Biochemist: What surface does the binder cover on this putative TetR family transcriptional regulator from Carnobacteriaceae? Here are the sequences.

Target: MARKKTILKSQILETAYQVVKTEGFEGFTARNIAKKMDCSTQPIYLEFKNMDDLKQELVVKIKNYIDETIYTKERTEDPLLNMCLNYVYFAKEEPVFFKALFFESQLDTDQMHDISLDKMIEVFKQNEGTKDLSKAEKMKLFKNIWITVHGTAVLIAQGFLKFHEKDVTDYINQVLVQHVPNYTA

Starting binder: HRKLTPEEEKKEEREMIKLLAKDLKLLLEFAMKEGGEKAVKAARKLKFKIAKQYGFDNEILEEEFKKV

Predicted starting complex, target first:
């Protein structure tokens, strides 16, 4: 019999990921994951000490997904606008997953928001209007922009707003013009 | 670079909240266009909640957001 222990662990992790993606953390239970895999809960506890252990490894997988899939999209030629649009489009396209990760998360919400902060700081370092700001000034700028961008994304994920792409882009540009030195839409 | 006094920090916080109030005006206009008065009501509550979660003072937020 081939050794399948690593494969089974990765299958448990992938199933947990899909559960959170489609059902949020309300679905994140050993019973539900095992049901999705058509097995008992025992294989889960053979591979993971407890659900917190599984959640910790799941966080790594989620961070990689965000870095590789959400924040890499080049929707426009403007990296700053892209950061904001990618976040808002994520909320539109995967509202359950977005809310699980960024709004009512059982994950450390600060860790998830730090991913956005770190990416935005890198973008600020490349933008003529922001590159010479101190790190503290960049963090304040991010905070001012992201409160609004995050709020908009949550409204979209909750179903309060239509999602007309041009209107969303125009709105985000207006927010950026208000905050970013010398920014033109 | 320079350390701010408590009074300077509070003044800076109010200026940041005034910027958030300008952003709230933009959000409410966008929300009205995209989702009507129900969206506007939700947007006002949500913007306040998120700003509070980022550590802004409740009283200053209420004062400045009322003006919008």
């Amino acid at each position: 019999m081939a050794r399948k222990k690593t494969i089974l662990k990765s299958q448990i992790l992938e199933t947990a990921y899909q559960v959170v993606k489609t059902e949020g953390f309300e679905g994140f239970t050993a019973r539900n994951i095992a049901k999705k895999m058509d097995c008992s809960t025992q294989p889960i506890y053979l591979e993971f000490k407890n659900m917190d252990d599984l959640k910790q490894e799941l966080v790594v997988k989620i961070k990689n997904y965000i870095d590789e899939t959400i924040y890499t999209k080049e929707r426009t030629e403007d990296p700053l606008l892209n950061m904001c649009l990618n976040y808002v489009y994520f909320a539109k396209e995967e509202p359950v997953f977005f809310k699980a990760l960024f709004f009512e998360s059982q994950l450390d919400t600060d860790q998830m928001h730090d991913i956005s902060l770190d990416k935005m700081i890198e973008v600020f370092k490349q933008n003529e209007g922001t590159k010479d700001l101190s790190k503290a000034e960049k963090m304040k700028l991010f905070k001012n922009i992201w409160i609004t961008v995050h709020g908009t994304a949550v409204l979209i994920a909750q179903g309060f707003l239509k999602f007309h792409e041009k209107d969303v882009t125009d709105y985000i540009n207006q927010v950026l013009v208000q905050h970013v030195p010398n920014y033109t839409a | 670079h320079r350390k701010l006094t408590p009074e300077e920090e509070k003044k800076e916080e109010r200026e940041m909240i005034k910027l958030l109030a300008k952003d709230l005006k933009l959000l409410l206009e966008f929300a009205m266009k995209e989702g009507g008065e129900k969206a506007v009501k939700a947007a006002r509550k949500l913007k306040f909640k998120i700003a509070k979660q980022y550590g802004f003072d409740n009283e200053i937020l209420e004062e400045e957001f009322k003006k919008v």

Structural biologist: The binder's two helices cover a largely helical face, running from the target's K140 through I147 and L155 to a loop around L161, then on to Y171 and H179. The structures and binding effects are all computed, and only experiments could confirm them.

Biochemist: What happens with L26→M + A43→E + L46→F + F56→L in the binder?

Structural biologist: It is predicted to bind much worse. No reliable pose emerges, so I can only describe what is disturbed. The binder's L46, on the second helix, sits against the target's F103, G151, V154 and L155, with A43 grazing L155. Its L26 covers Q174, V175 and Q178, and its loop residue F56 covers K143 and I147. Extra bulk and charge near L155 may fit poorly, but no swap can be singled out.

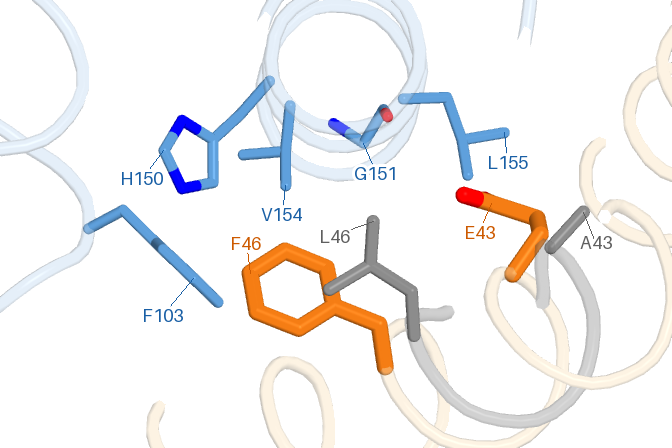
L46→F and A43→E near the target's F103, G151, V154 and L155, with old side chains gray, new ones orange and target residues blue. Only one of the repeated predictions is pictured each time, with dashes for its possible hydrogen bonds; a bond that most other predictions lack is treated as absent in the text.

Biochemist: And A39→G + A43→G + A51→V + Y54→R?

Structural biologist: Predicted binding is again far worse, with no dependable pose. All four are on the second helix, where the binder's Y54 hydrogen-bonds to the target's H113 and A39 rests on F160. Two new glycines might loosen that helix, though this is conjecture.

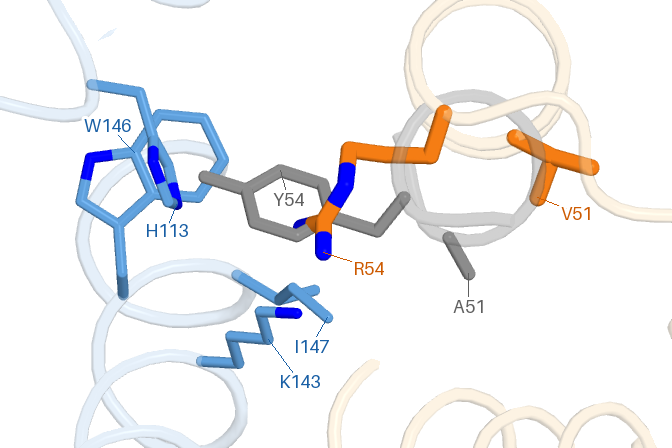
Y54→R and A51→V beside the target's H113, K143, W146 and I147.

Biochemist: What about L46→K alone?

Structural biologist: That is predicted to bind worse than the starting design. Lysine still reaches the target's V154 and L155 but loses F103 and G151, and the binder's I50 slips off H150. In this setting, leucine probably suits the greasy patch better than a charged side chain.

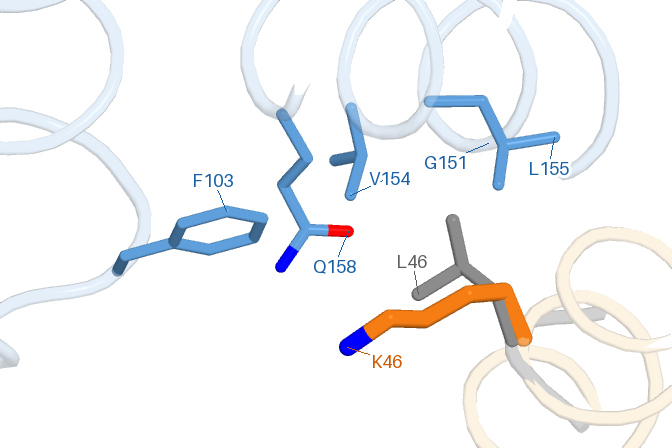
L46→K among the target's F103, G151, V154, L155 and Q158.

Biochemist: How does I50→V do?

Structural biologist: The prediction is worse binding. Both side chains touch the target's I147 and H150, so the contacts don't explain it. Valine is a carbon shorter and may fill the space less snugly.

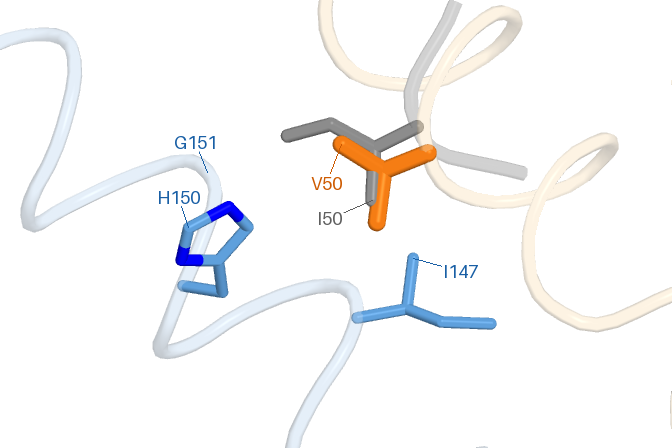
I50→V beside the target's I147, H150 and G151.

Biochemist: And M16→Q + A39→G + L46→K + K47→L?

Structural biologist: This variant is predicted to bind better and becomes the best design so far. On the first helix, Q16 settles against the target's K140 and N144, where methionine made only glancing contact. G39 largely releases F160. K46 now lies along L155 and F160 and hydrogen-bonds to Q158, while L47 covers G151 and L155, replacing a lysine that touched I147 and bonded to T148. Since L46→K alone was unfavorable, context matters. Perhaps L47 takes over the nonpolar job and frees K46 to reach a polar partner, but no swap is isolated here.

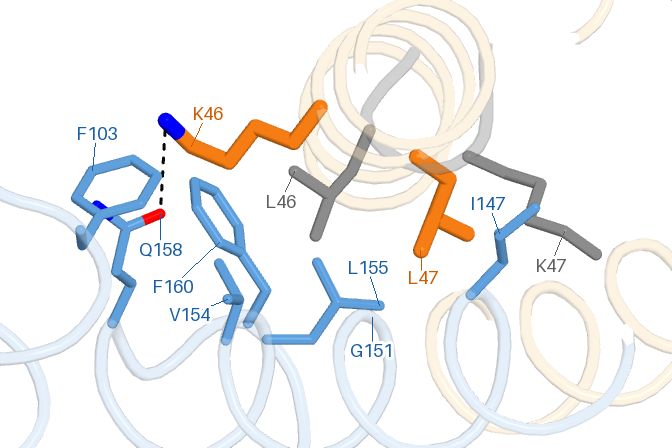
L46→K and K47→L with the target's I147, G151, L155, Q158 and F160.

Biochemist: With those four carried forward, what does L19→S do?

Structural biologist: Predicted binding is about the same. Serine gives up leucine's packing against the target's Q178 and H179 but keeps the backbone hydrogen bond to Q178. That packing seems dispensable.

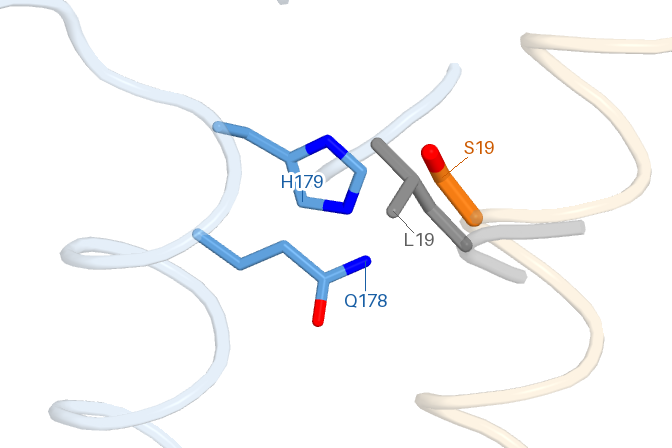
L19→S next to the target's Q178 and H179.

Biochemist: And A42→Y + I50→V?

Structural biologist: The pair is predicted to bind worse. Tyrosine rests on the target's F160, as alanine did. V50 loses isoleucine's contact with V154, and the binder's K46 loses its bond to Q158. This agrees with the earlier valine result, although tyrosine may contribute.

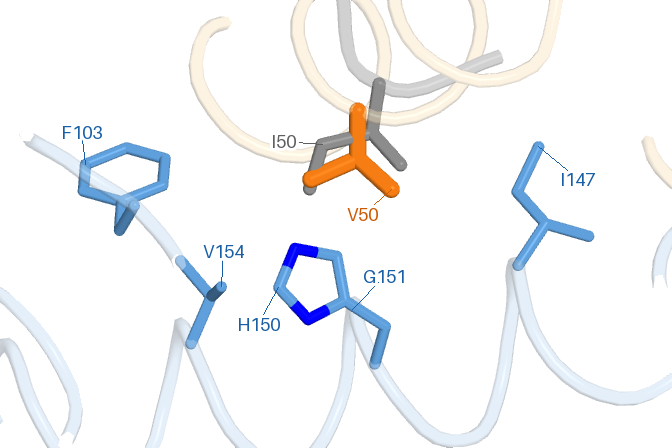
I50→V with the target's I147, H150 and V154.

Biochemist: What about L19→G + L26→N?

Structural biologist: There is no real change in predicted binding. G19 keeps the backbone bond to the target's Q178, and N26 touches Y171 as leucine did. Neither first-helix position appears to need a large hydrophobic side chain.

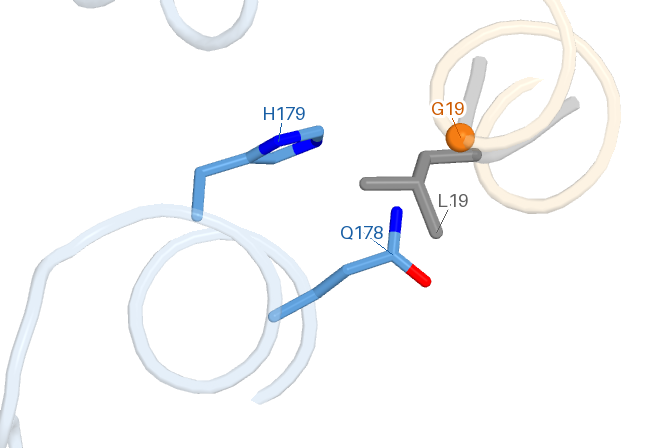
L19→G beside the target's Q178 and H179.

Biochemist: How about E12→D + I50→S?

Structural biologist: It is predicted to bind far worse. D12 preserves the salt bridge to the target's K140, whereas S50 hardly reaches I147, H150 or V154, and the binder's K46 loses its bond to Q158. I suspect the serine, which is small and polar and leaves that patch poorly covered.

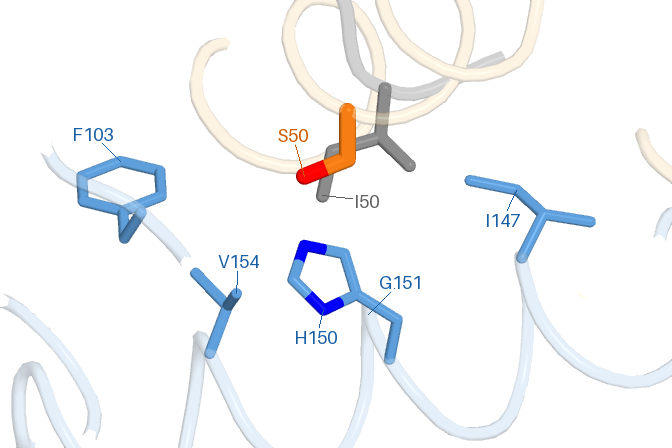
I50→S facing the target's F103, I147, H150 and V154.

Biochemist: And H1→R + K52→I?

Structural biologist: Together they are predicted to bind better, giving a new best design so far. Neither the terminal position 1 nor position 52 on the second helix has a lasting target contact, before or after, so the interface offers no explanation.

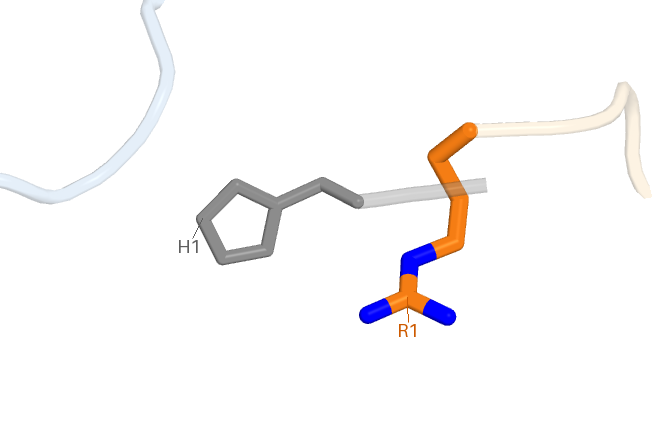
H1→R, with the old binder laid onto the new pose and no target residue close enough to draw.

Biochemist: Building on that, what about R1→M + K46→L + L47→F + A51→P?

Structural biologist: Predicted binding holds about level, so these swaps are not kept. L46 trades the bond to the target's Q158 for packing on F103, G151 and V154. F47 lies on I147 and T148 instead of G151 and L155, P51 moves against I147, and M1 stays clear. The patch seems to accept more than one arrangement.

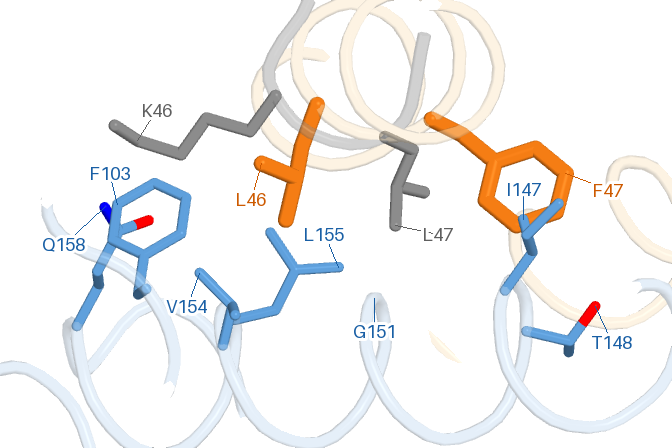
K46→L and L47→F with the target's F103, I147, T148, V154, L155 and Q158.

Biochemist: What comes of K22→H + D23→I + A42→Y + I50→H?

Structural biologist: Much worse binding is predicted, and the pose is too uncertain to read. Isoleucine cannot reproduce the side-chain hydrogen bonds of the binder's D23, which engages the target's Q178 and H179. Histidine also puts a polar ring where I50 meets I147, H150 and V154. Either could hurt, and the other swaps, near Q178 and F160, aren't excluded.

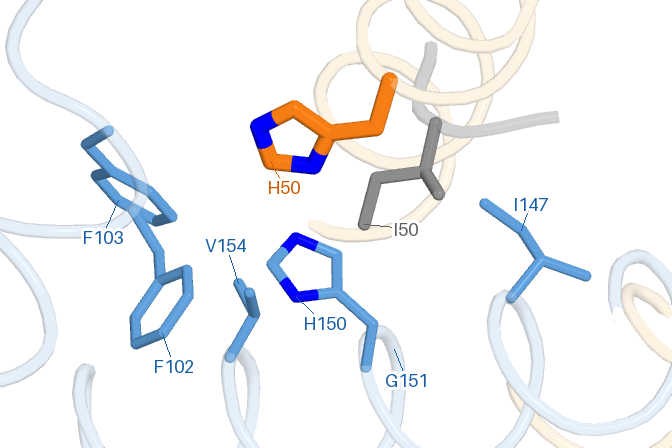
I50→H among the target's F103, I147, H150 and V154.

Biochemist: And E7→A?

Structural biologist: It leaves predicted binding essentially unchanged. This early first-helix position has no persistent target contact with either side chain.

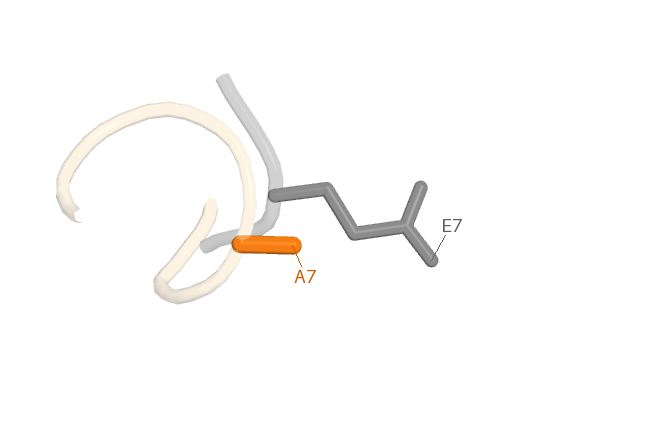
E7→A, with no target residue near enough to draw.

Biochemist: How does L26→K + A51→Y fare?

Structural biologist: This variant is predicted to bind worse. K26 still touches the target's Y171. Y51 presses on I147, which alanine only brushed, while the binder's I50 loses I147 and its Y54 loses the bond to H113. The large ring may displace its neighbors, though the lysine could also matter.

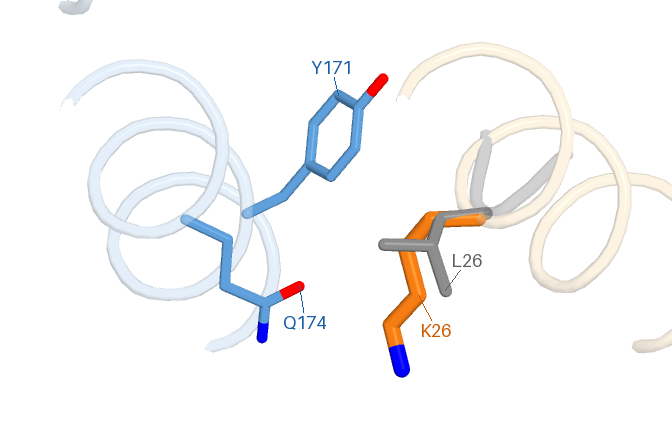
L26→K near the target's Y171 and Q174.

Biochemist: What about E12→K + L19→I + L27→F + E34→D?

Structural biologist: Predicted binding is far worse. K12 replaces the salt bridge to the target's K140 with a like-charge approach. F27 occupies leucine's site among T152, L155, L161 and Y171, gaining G151 but losing F163. I19 pulls away from Q178, D34 loses F160, and the binder's Q16 loses a bond to N144. Repulsion and crowding are both plausible causes.

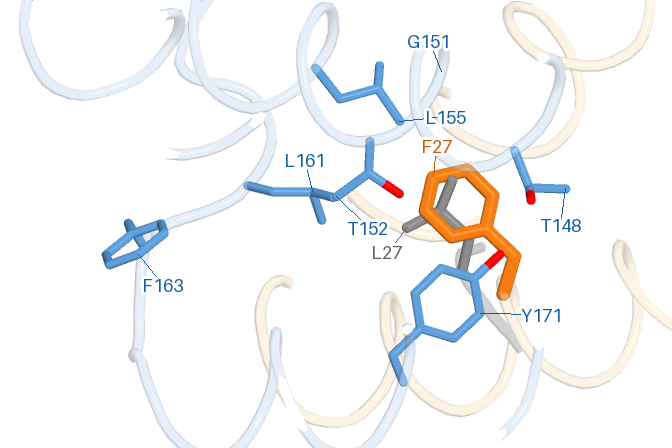
L27→F among the target's G151, T152, L155, L161, F163 and Y171.

Biochemist: And A43→N + Y54→R?

Structural biologist: The predicted binding is about the same. R54 keeps tyrosine's contacts with the target's H113, K143 and I147, adding W146 and a salt bridge to D110. N43 adds F160 to its L155 contact, but the binder's A42 leaves F160 and its K46 loses the bond to Q158. Gains and losses may cancel. Arginine can evidently be accommodated, so it need not explain the earlier setback.

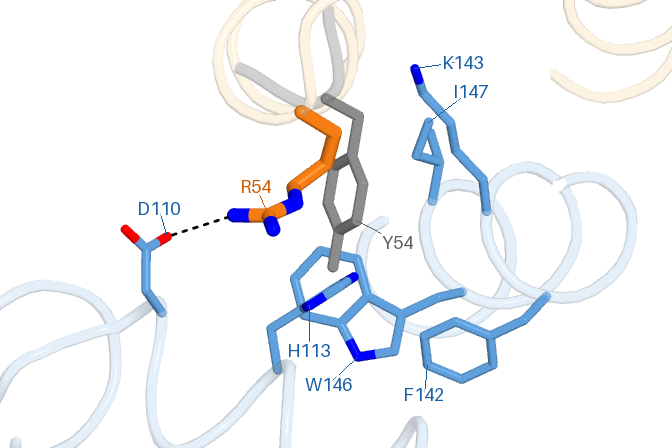
Y54→R with the target's D110, H113, K143, W146 and I147.

Biochemist: What about E34→V + K46→E + A51→I + G55→Q?

Structural biologist: That combination is predicted to bind worse. V34 keeps the target's L161, adds D167 and forms a backbone bond with K162. E46 loses Q158 and F160, leaving an acid against the nonpolar V154 and L155, which may be costly. I51 only skims I147, and Q55, in the loop, makes no stable contact.

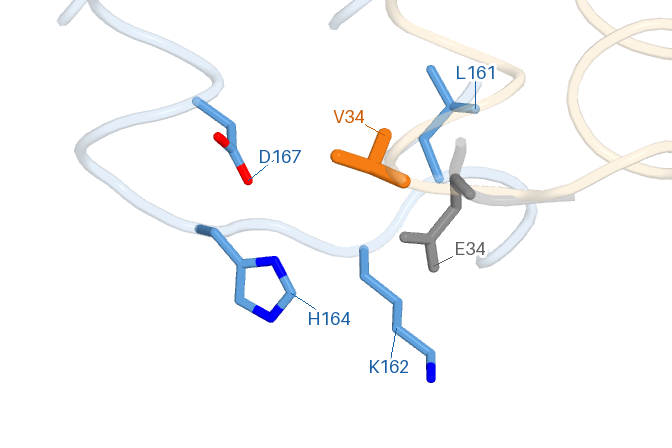
E34→V near the target's L161, K162, H164 and D167, with the old binder laid onto the new pose.

Biochemist: And E34→M by itself?

Structural biologist: It is predicted to bind better and is kept. Glutamate lay against the target's F160, L161 and K162. Methionine lies against L161, K162 and D167, with a backbone-to-backbone hydrogen bond to K162. A flexible, uncharged side chain probably suits a site bordered by both a leucine and an acid. Elsewhere, the binder's D23 regains its bond to T148.

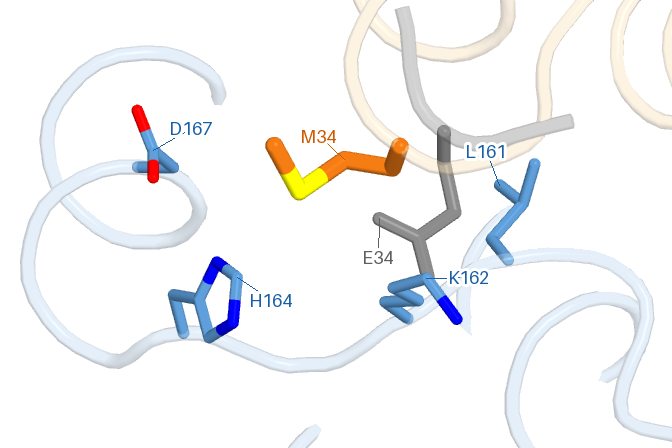
E34→M near the target's L161, K162, H164 and D167, with the old binder laid onto the new pose.

Biochemist: Which design is best overall?

Structural biologist: The one carrying H1→R + M16→Q + E34→M + A39→G + L46→K + K47→L + K52→I. It is predicted to bind far better than the start, with a confidently modelled interface.

Final binder: RRKLTPEEEKKEEREQIKLLAKDLKLLLEFAMKMGGEKGVKAARKKLFKIAIQYGFDNEILEEEFKKV

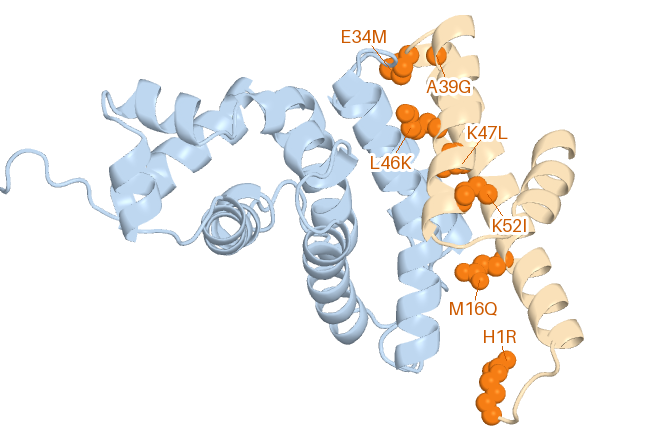
The whole final complex, with the target pale blue, the binder pale orange and side chains that differ from the start as orange spheres.

Biochemist: So what does this target want from a binder?

Structural biologist: The predictions favor nonpolar cover along its middle: the binder's L20, L47, I50 and F56 around the target's I147, and L27 and F30 over L155, L161 and Y171. The clearest single-swap evidence supports isoleucine over valine at binder position 50 and methionine over glutamate at 34. Position 46 takes leucine, or lysine in the company of swaps including K47→L.

Around that core, the predictions favor matched polar partners, mostly untested individually: the binder's E12 with K140, Q16 with N144, D23 with T148, Q178 and H179, K33 with D167, and Y54, or possibly arginine, with H113. Binder positions 7 and 19 appear tolerant. They argue against smaller or polar residues at 50 and, less certainly because those swaps came in groups, against a positive charge at 12, a nonpolar residue at 23, an acid at 46, or bulky rings at 27 and 51.